# Tuning a Nanobody Against a Glycosyltransferase Family 2 Protein

The surface covered here is mixed. Its loops present Met1, Pro2, Lys30, Asn31, Asp56, Ile57, Arg58 and Arg81; a helix adds Lys51, His54 and Lys55, and a strand adds Arg60 and Leu61. It is rich in positive charge, with a greasy spot at Ile57 and exposed backbone nearby. The target is a glycosyltransferase family 2 protein from Desulfovibrio piger, and the sequence shown may be one domain of it.

Target: MPAISVLLPVYNAAHFIEKAITSILTQTMKNFEFIIINDGSTDSSGEILQKFAHKDIRIRLVQRPNKGLISTLNEGIALARSPFIARMDADDIRTPQSAKMSI

The binder is a nanobody, numbered sequentially along its chain.

Starting design: QVQLQESGGGLVQAGGSLRLSCAASGTTFSIDLSGWYRQAPGKEREFVATIYGDGTTRYADSVKGRFTISRDNAKNTVYLQMNSLKPEDTAVYYCAVALDDDDYDAYWGQGTQVTVSS

Structure prediction before any mutation:
Amino acid sequence: MPAISVLLPVYNAAHFIEKAITSILTQTMKNFEFIIINDGSTDSSGEILQKFAHKDIRIRLVQRPNKGLISTLNEGIALARSPFIARMDADDIRTPQSAKMSI
Amino acid sequence: QVQLQESGGGLVQAGGSLRLSCAASGTTFSIDLSGWYRQAPGKEREFVATIYGDGTTRYADSVKGRFTISRDNAKNTVYLQMNSLKPEDTAVYYCAVALDDDDYDAYWGQGTQVTVSS
């Protein structure tokens, strides 16, 4: 069981997602699932996301037409296997972070 | 060292069935997360099915009702039963597992070819 579910909604974020994903994958906390939902991006976000998902089984990638941020977040929460969910935004480049929230 | 051995691929006519197996060896840790992925020539690798430690399963929409993922914990083996096969199911199928260890280590198989002719 993953200790935490990290949720990353993506929409037209090709410039940011590589750094954002790498920052999560290199955290000191390693026991997590990484739920990434591509909300119908029209840039190269989908290609970049697919490359990461193919390399790390912890990544659960959903790619589908645009439905908006709220629908995307609710979808991610429904997919989460951990009671502890941490939201990350594609433009949020940070040093490693500890586990945060439950729903 | 952990090794994954996939088997059960091959050539089959449309409407036929195949059963893929993925045996994990070289570890004392239990498998927490197991999945099957596939990649057709010239296409991106895509999700097919996942089975979690609690027995929960998840499927891509394209395979729901036709494919069944299962596992045998005593053998550290994951299965994918593929029924009603279509030419668009043609791909290299990869097994992947994540162990229930402190590092949540993940491993990928070498892949097994599935070819569905019409």

In its modelled pose, the binder's Leu33 (CDR1) packed on the target's Ile57, Tyr52 (CDR2) on Arg81, Arg58 (CDR2) on Arg60 despite their like charges, and Tyr104 (CDR3) on Asn31 and Arg58. All structures and binding changes described here are a computational model's predictions, not laboratory observations.

## 1. Y52S and D100Y

The first design changed two loops of the current lead, the starting nanobody. Tyr52 in CDR2 lay against the target's Arg81, while Asp100 in CDR3 only grazed Met1. The double mutant scored below the lead, which was kept. The model gave no reliable placement for either new side chain. Serine is probably too small to cover Arg81 as tyrosine did, but the two mutations cannot be separated.

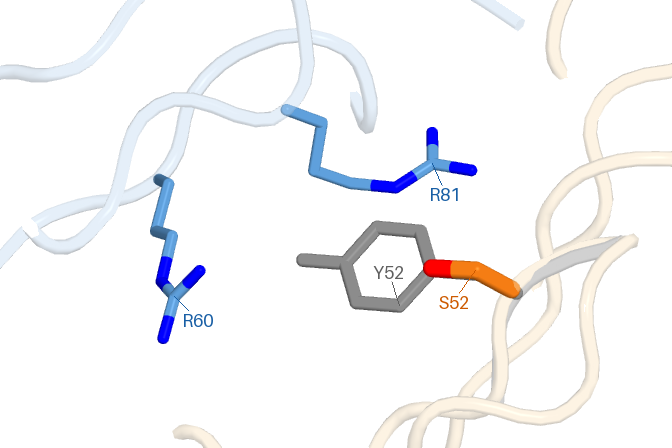
Y52S near the target's Arg60 and Arg81, with the variant laid onto the earlier design's pose; old side chain gray, new one orange, target residues blue. Each close-up shows one of several predicted models, with close polar atoms joined by dashes; only those that persist from model to model count as bonds in the text.

## 2. Y104S

Tyr104, in CDR3, packed its ring on the target's Asn31 and Arg58. Replacing it with serine gave a design that outperformed the current lead in silico and became the new lead. Ser104 made only light contact with Lys30 and Arg58, but the whole pose shifted: the binder's Asp32 now packed on Met1, Tyr37 on Ile57 and Ala98 on Arg58. The smaller side chain may have let the surrounding residues settle closer.

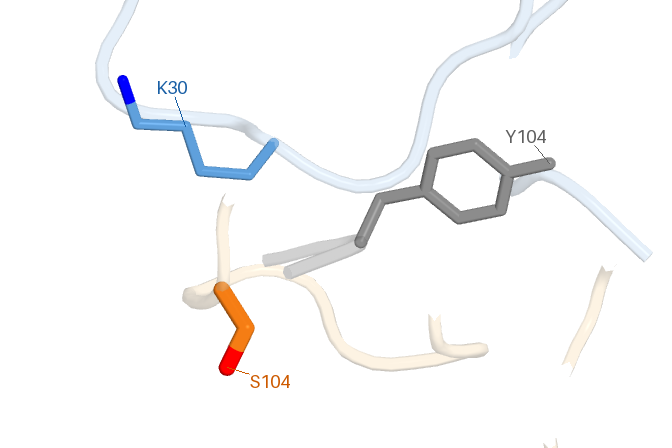
Y104S near the target's Lys30, with the old binder laid onto the new pose.

## 3. R58E and D100N

The binder's Arg58 packed on the target's Arg60, one positive charge beside another. Asp100, in the new pose, hydrogen-bonded to Asn31. This design replaced the first with a negative residue and the second with a neutral one. By the model, it was far less likely to bind than the lead, which stayed in place. An opposite charge facing Arg60 might look attractive, yet neither new residue could be placed with confidence, so the contacts do not explain the loss.

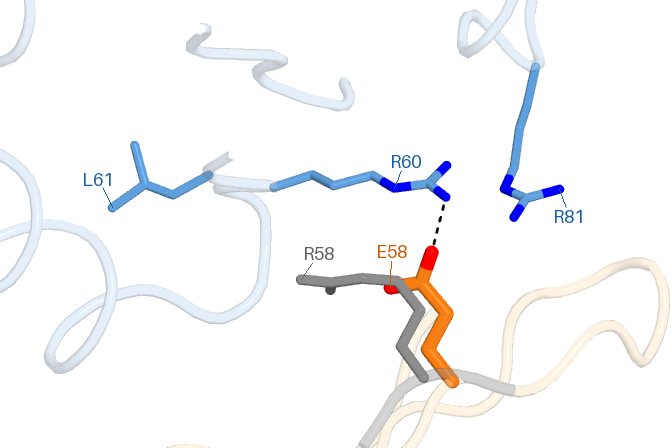
R58E near the target's Arg60, Leu61 and Arg81.

## 4. S34M and A106Q

Ser34 in CDR1 lightly touched the target's Ile57, and Ala106 in CDR3 brushed Asp56, Ile57 and Arg58. With both mutated, predicted binding was stronger than the current lead's, and this design took over. Met34 still made only light contact. Gln106 packed on Asp56, and its side chain hydrogen-bonded to the backbone of Lys55 and Ile57; the binder's Thr50 also came to rest on Ile57. Against that, Ala98 lost its packing on the target's Arg58, and Asp105 lost salt bridges with Lys30 and Arg58. Glutamine's polar, uncharged side chain plausibly suits exposed backbone, though the gain belongs to the pair.

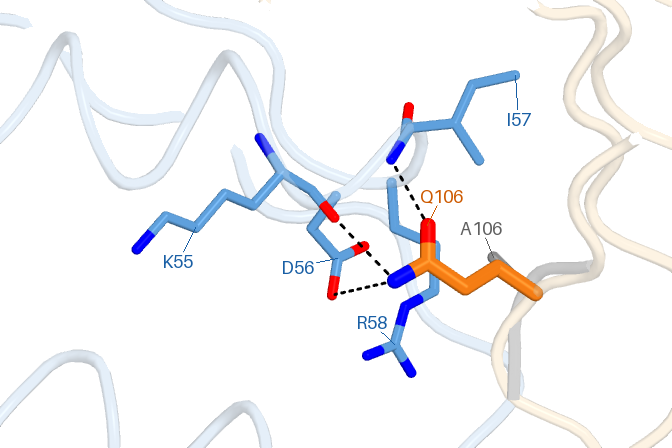
A106Q near the target's Lys55, Asp56, Ile57 and Arg58.

## 5. G53S and T56D

Neither Gly53 nor Thr56, both in CDR2, had a steady contact with the target. Changing them left the predicted binding about level with the lead, which was retained. Ser53 grazed Arg81, the binder's Asp56 reached nothing steadily, and Gln106 gained a hydrogen bond to the target's own Asp56. Positions with so little contact probably offer little to win or lose.

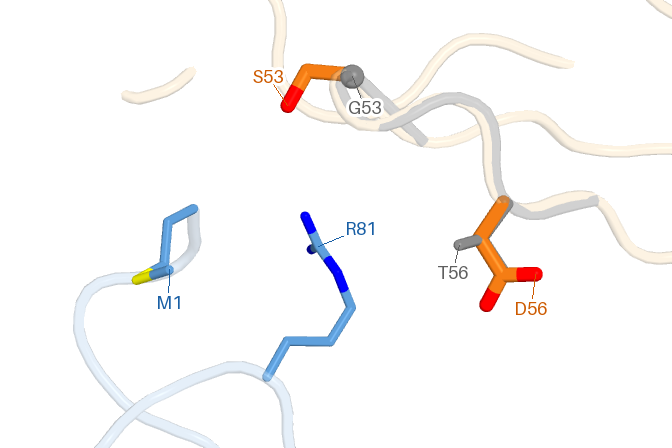
G53S and T56D near the target's Met1 and Arg81.

## 6. L33V and S104Y

Leu33 packed on the target's Ile57, and Ser104 lightly touched Lys30. This design trimmed the first and returned tyrosine to the second. It was predicted to bind worse than the current lead, which was not replaced. Val33 still packed on Ile57. Tyr104 covered Pro2, Asn31, Phe32 and Arg58, Tyr52 moved onto Arg60, and the backbones of Asp101 and Asp102 hydrogen-bonded to Asn31. Lost were Asp32's packing on Met1, Asp100's hydrogen bond to Asn31 and Asp102's backbone pairing with Lys30. The bulky ring may have cost more around it than it earned.

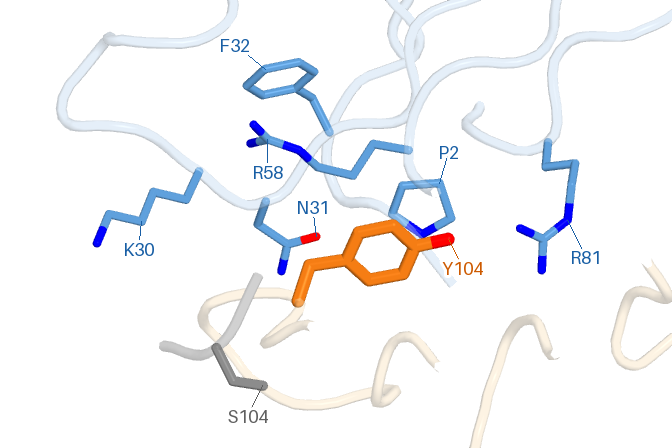
S104Y near the target's Pro2, Lys30, Asn31, Phe32, Arg58 and Arg81, with the old binder laid onto the new pose.

## 7. D103T and D105W

Both aspartates sat in CDR3 near the target's Lys30, Asp103 lightly and Asp105 packed against it. Swapping them for threonine and tryptophan made a design that fell far below the lead in silico, so the lead stood. Thr103 still brushed Lys30, and Trp105 packed on Lys30 and Arg58. However, Asp100 and Asp102 lost hydrogen bonds to Asn31, and the backbone hydrogen bond to His54 passed from Phe47 to Arg45. Removing two negative charges beside a lysine is a likely contributor.

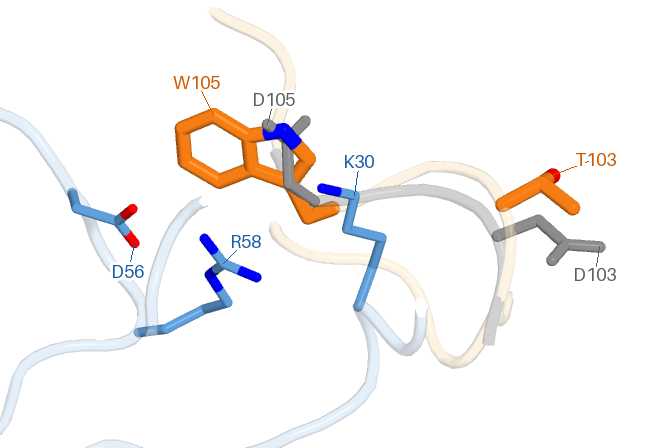
D105W and D103T near the target's Lys30, Asp56 and Arg58.

## 8. L33V and D102P

L33V returned, now with a mutation at Asp102, a CDR3 residue that paired backbone to backbone with the target's Lys30 and both packed on and hydrogen-bonded to Asn31. Leu33 still packed on Ile57. The model scored this design above the current lead, and it became the lead. Val33 kept its packing on Ile57. Pro102 kept the backbone pairing and the packing on Asn31 but lost the hydrogen bond there, as did Asp100. The listed contacts do not account for the improvement, nor show which mutation brought it.

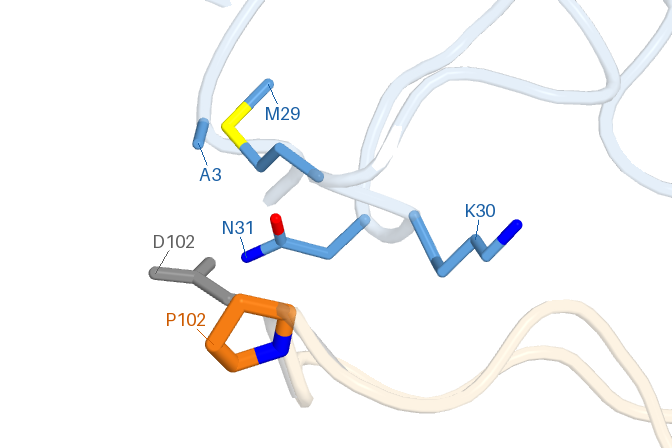
D102P near the target's Ala3, Met29, Lys30 and Asn31.

## 9. A98L and D105T

Ala98 lightly touched the target's Ile57 and Arg58, and Asp105 packed on Lys30. The design carrying both mutations was predicted to bind far worse, leaving the lead unchanged. Leu98 packed on Ile57 and Arg58, but Tyr37 and Thr50 lost their packing on Ile57, and Thr105 had no steady contact. Arg45 replaced Phe47 in the backbone hydrogen bond to His54, Glu44 packed on Lys51, and Ser104 hydrogen-bonded to Asn31. The larger leucine may have crowded its neighbors off Ile57, though the loss of Asp105 could matter as much.

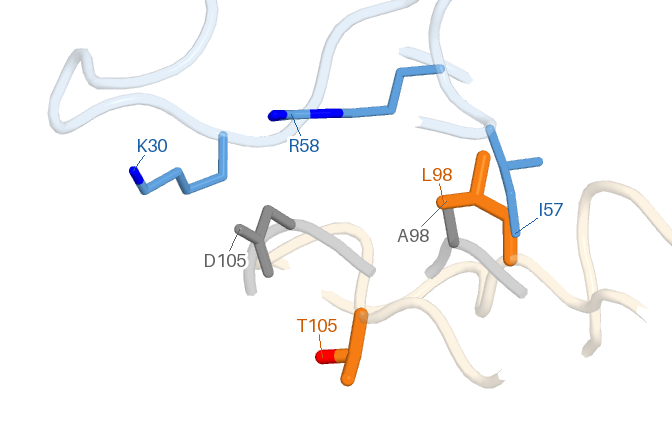
A98L and D105T near the target's Lys30, Ile57 and Arg58.

## 10. R58Q and Q106K

The binder's Arg58 packed on Arg60, and its side chain now also hydrogen-bonded to the backbone of Leu61. Gln106 held the backbone of Lys55 and Ile57 and packed on Asp56. Mutating both weakened predicted binding relative to the lead, which was kept. Gln58 preserved the bond to Leu61 but not the packing. Lys106 formed a salt bridge with the target's Asp56, yet lost both backbone hydrogen bonds and sat near the target's Arg58, where like charges probably offset some of the benefit.

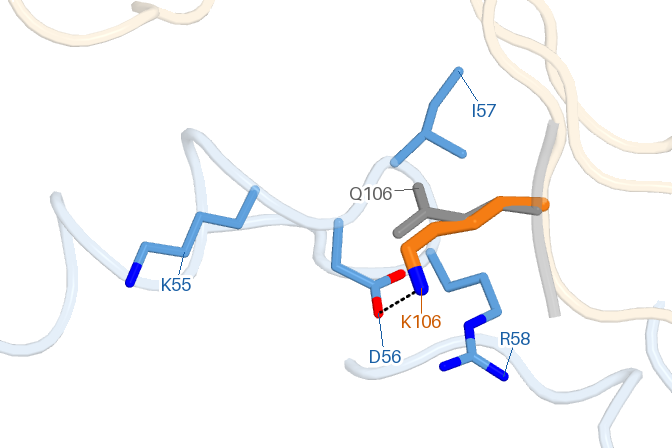
Q106K near the target's Lys55, Asp56, Ile57 and Arg58.

## 11. R58N

Here the binder's Arg58, with its packing on Arg60 and its hydrogen bond to the backbone of Leu61, was changed alone. The design came out roughly equal to the current lead by the model and did not displace it. Asn58 hydrogen-bonded to Arg60 instead. Relief from the like charges may have balanced the contacts lost with the longer side chain.

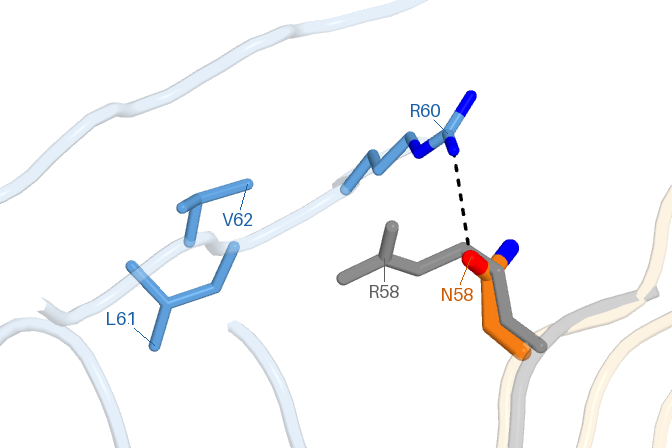
R58N near the target's Arg60, Leu61 and Val62.

## 12. P102D

Pro102 paired backbone to backbone with the target's Lys30 and packed on Asn31. Restoring aspartate made little predicted difference, and the lead remained. Asp102 kept those contacts, added packing on Met29 and hydrogen-bonded to Asn31. Asp100 also bonded to Asn31, but gave up its packing on Met1 and its hydrogen bond to that residue's backbone. The gains and losses may simply have canceled.

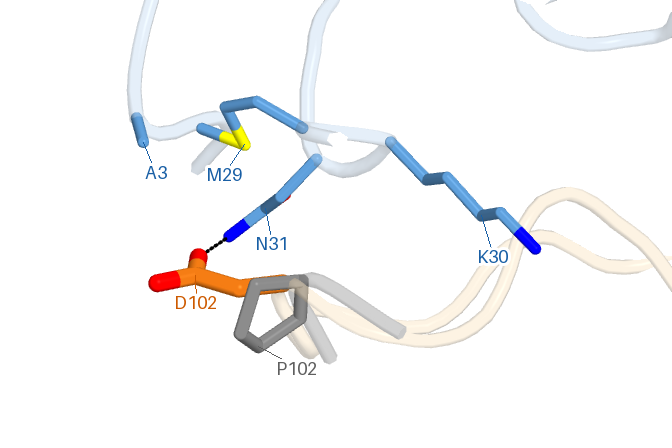
P102D near the target's Ala3, Met29, Lys30 and Asn31.

## 13. R58N and D105T

R58N reappeared beside a mutation of Asp105, which packed on the target's Lys30. Together they underperformed the lead in silico, and the lead was retained. Asn58 now only grazed Arg60, and Thr105 made no steady contact. Because R58N alone had been about neutral, suspicion falls on D105T, which removed a negative charge beside a lysine, although the two could also act jointly.

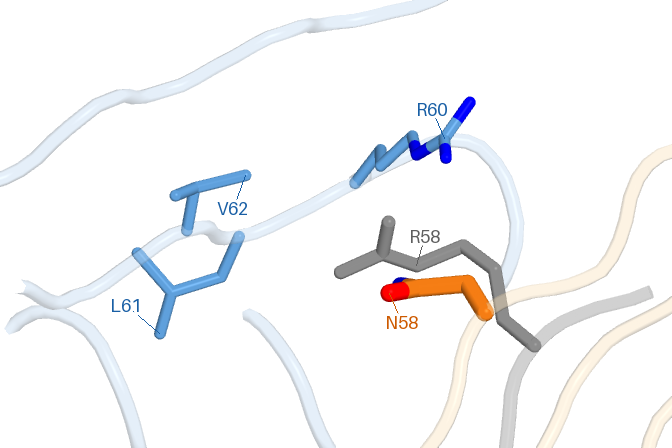
R58N near the target's Arg60, Leu61 and Val62.

## 14. V33Y and T50F

Val33 in CDR1 and Thr50 in CDR2 both packed on the target's Ile57. Exchanging them for large aromatic residues produced a design much less likely to bind, by the model, than the current lead, which held its place. Neither ring had a trustworthy position. Two such rings may be too big for the space around Ile57.

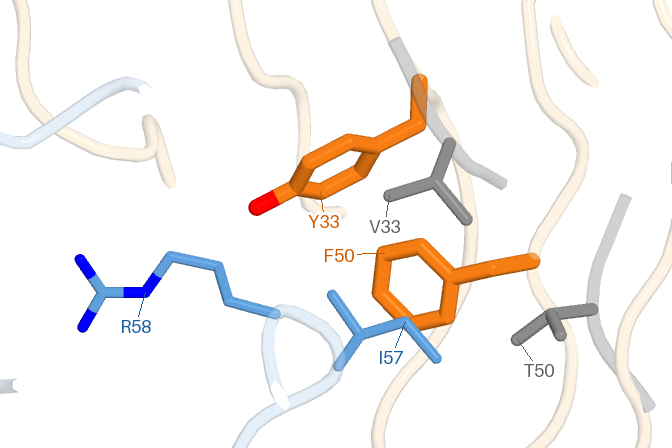
V33Y and T50F near the target's Ile57 and Arg58.

## 15. R58F and S104Y

The binder's Arg58 packed on Arg60 and bonded to the backbone of Leu61; Ser104 lightly touched Lys30 and Asn31. With aromatic residues at both positions, the design scored below the lead and was set aside. Phe58 still packed on Arg60 but, lacking polar groups, could not keep the hydrogen bond to Leu61. Tyr104 packed on Pro2, Asn31 and the target's Arg58. Tyr52 gained a hydrogen bond to Arg60, and Gln106 gained one to Asp56 along with packing on Ile57, while Ala96 left Ile57 and Pro102 lost its contacts with Lys30 and Asn31.

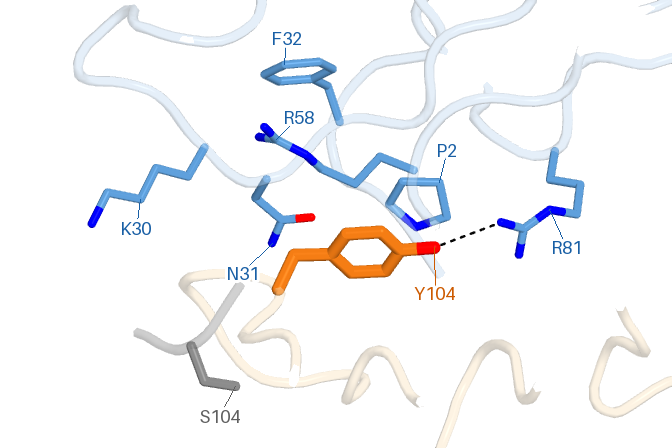
S104Y near the target's Pro2, Lys30, Asn31, Phe32, Arg58 and Arg81, with the old binder laid onto the new pose.

## 16. S104F

Ser104, with its light contacts to Lys30 and Asn31, was next replaced alone by phenylalanine. Predicted binding was far weaker than the lead's, and the lead carried on. Phe104 packed on Pro2, Asn31 and the target's Arg58, and Gln106 gained a hydrogen bond to Asp56 and packing on Ile57. Yet Ala96 lost Ile57, Asp100 lost its packing on Met1, and Pro102 lost its backbone pairing with Lys30. A large ring here probably displaced the neighboring contacts.

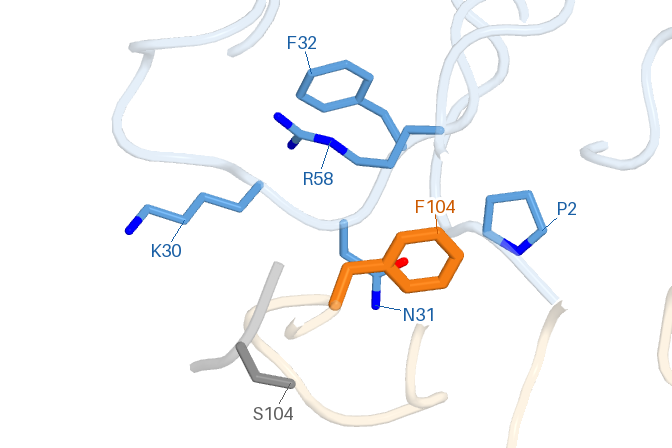
S104F near the target's Pro2, Lys30, Asn31, Phe32 and Arg58, with the old binder laid onto the new pose.

## 17. A96F

Ala96, in CDR3, packed on the target's Ile57. Its replacement by phenylalanine was predicted to bind far worse than the current lead, which again stood. The new ring could not be placed reliably; it may simply be too large for a site that alanine fits.

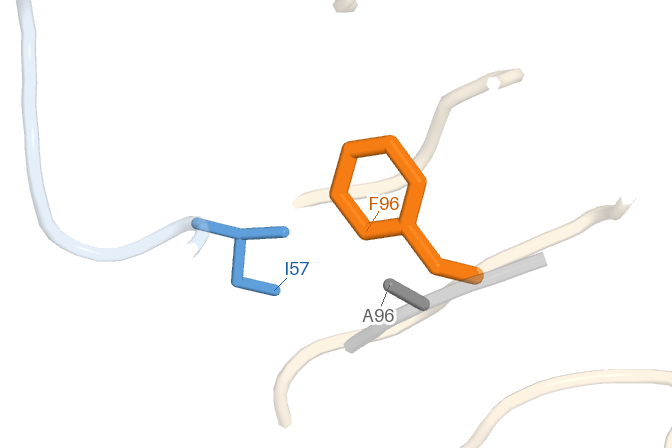
A96F near the target's Ile57.

## What this target wants from a binder

The best design overall was the one reached with L33V and D102P, which also carried Y104S, S34M and A106Q. The model ranked it far above the starting nanobody.

Final design: QVQLQESGGGLVQAGGSLRLSCAASGTTFSIDVMGWYRQAPGKEREFVATIYGDGTTRYADSVKGRFTISRDNAKNTVYLQMNSLKPEDTAVYYCAVALDDPDSDQYWGQGTQVTVSS

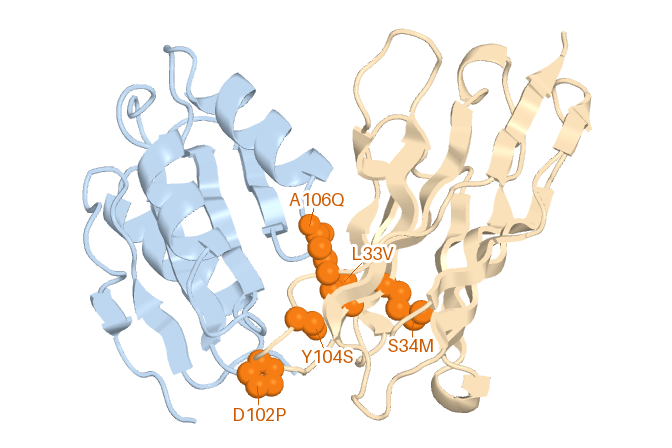
The whole final complex, target pale blue and binder pale orange, with side chains that differ from the start shown as orange spheres.

The predictions favor small or medium side chains around the target's Ile57: Val33, Thr50 and Ala96 all packed there, beside the framework's Tyr37. Phenylalanine at 96 was strongly disfavored, as were the paired aromatics at 33 and 50. Position 104 favored serine; tyrosine and phenylalanine touched more of the target but never scored better.

Position 106 favored glutamine, whose side chain reached the backbone of Lys55 and Ile57; lysine did worse, though alongside R58Q. Aspartate at 105 suited Lys30, and every design that replaced it lost ground, always with a second mutation present. Tyr52 is worth keeping against Arg81, with the same caution, and in the final model Asp32 formed a salt bridge with Arg81.

Position 58 tolerated asparagine about as well as arginine, while the design with glutamate there fell sharply, in company with D100N. At 102, proline and aspartate were nearly equal. The broad lesson is to fit Ile57 snugly, offer polar groups to exposed backbone, keep negative charge near Lys30, and distrust bulk that adds contacts while pushing others away.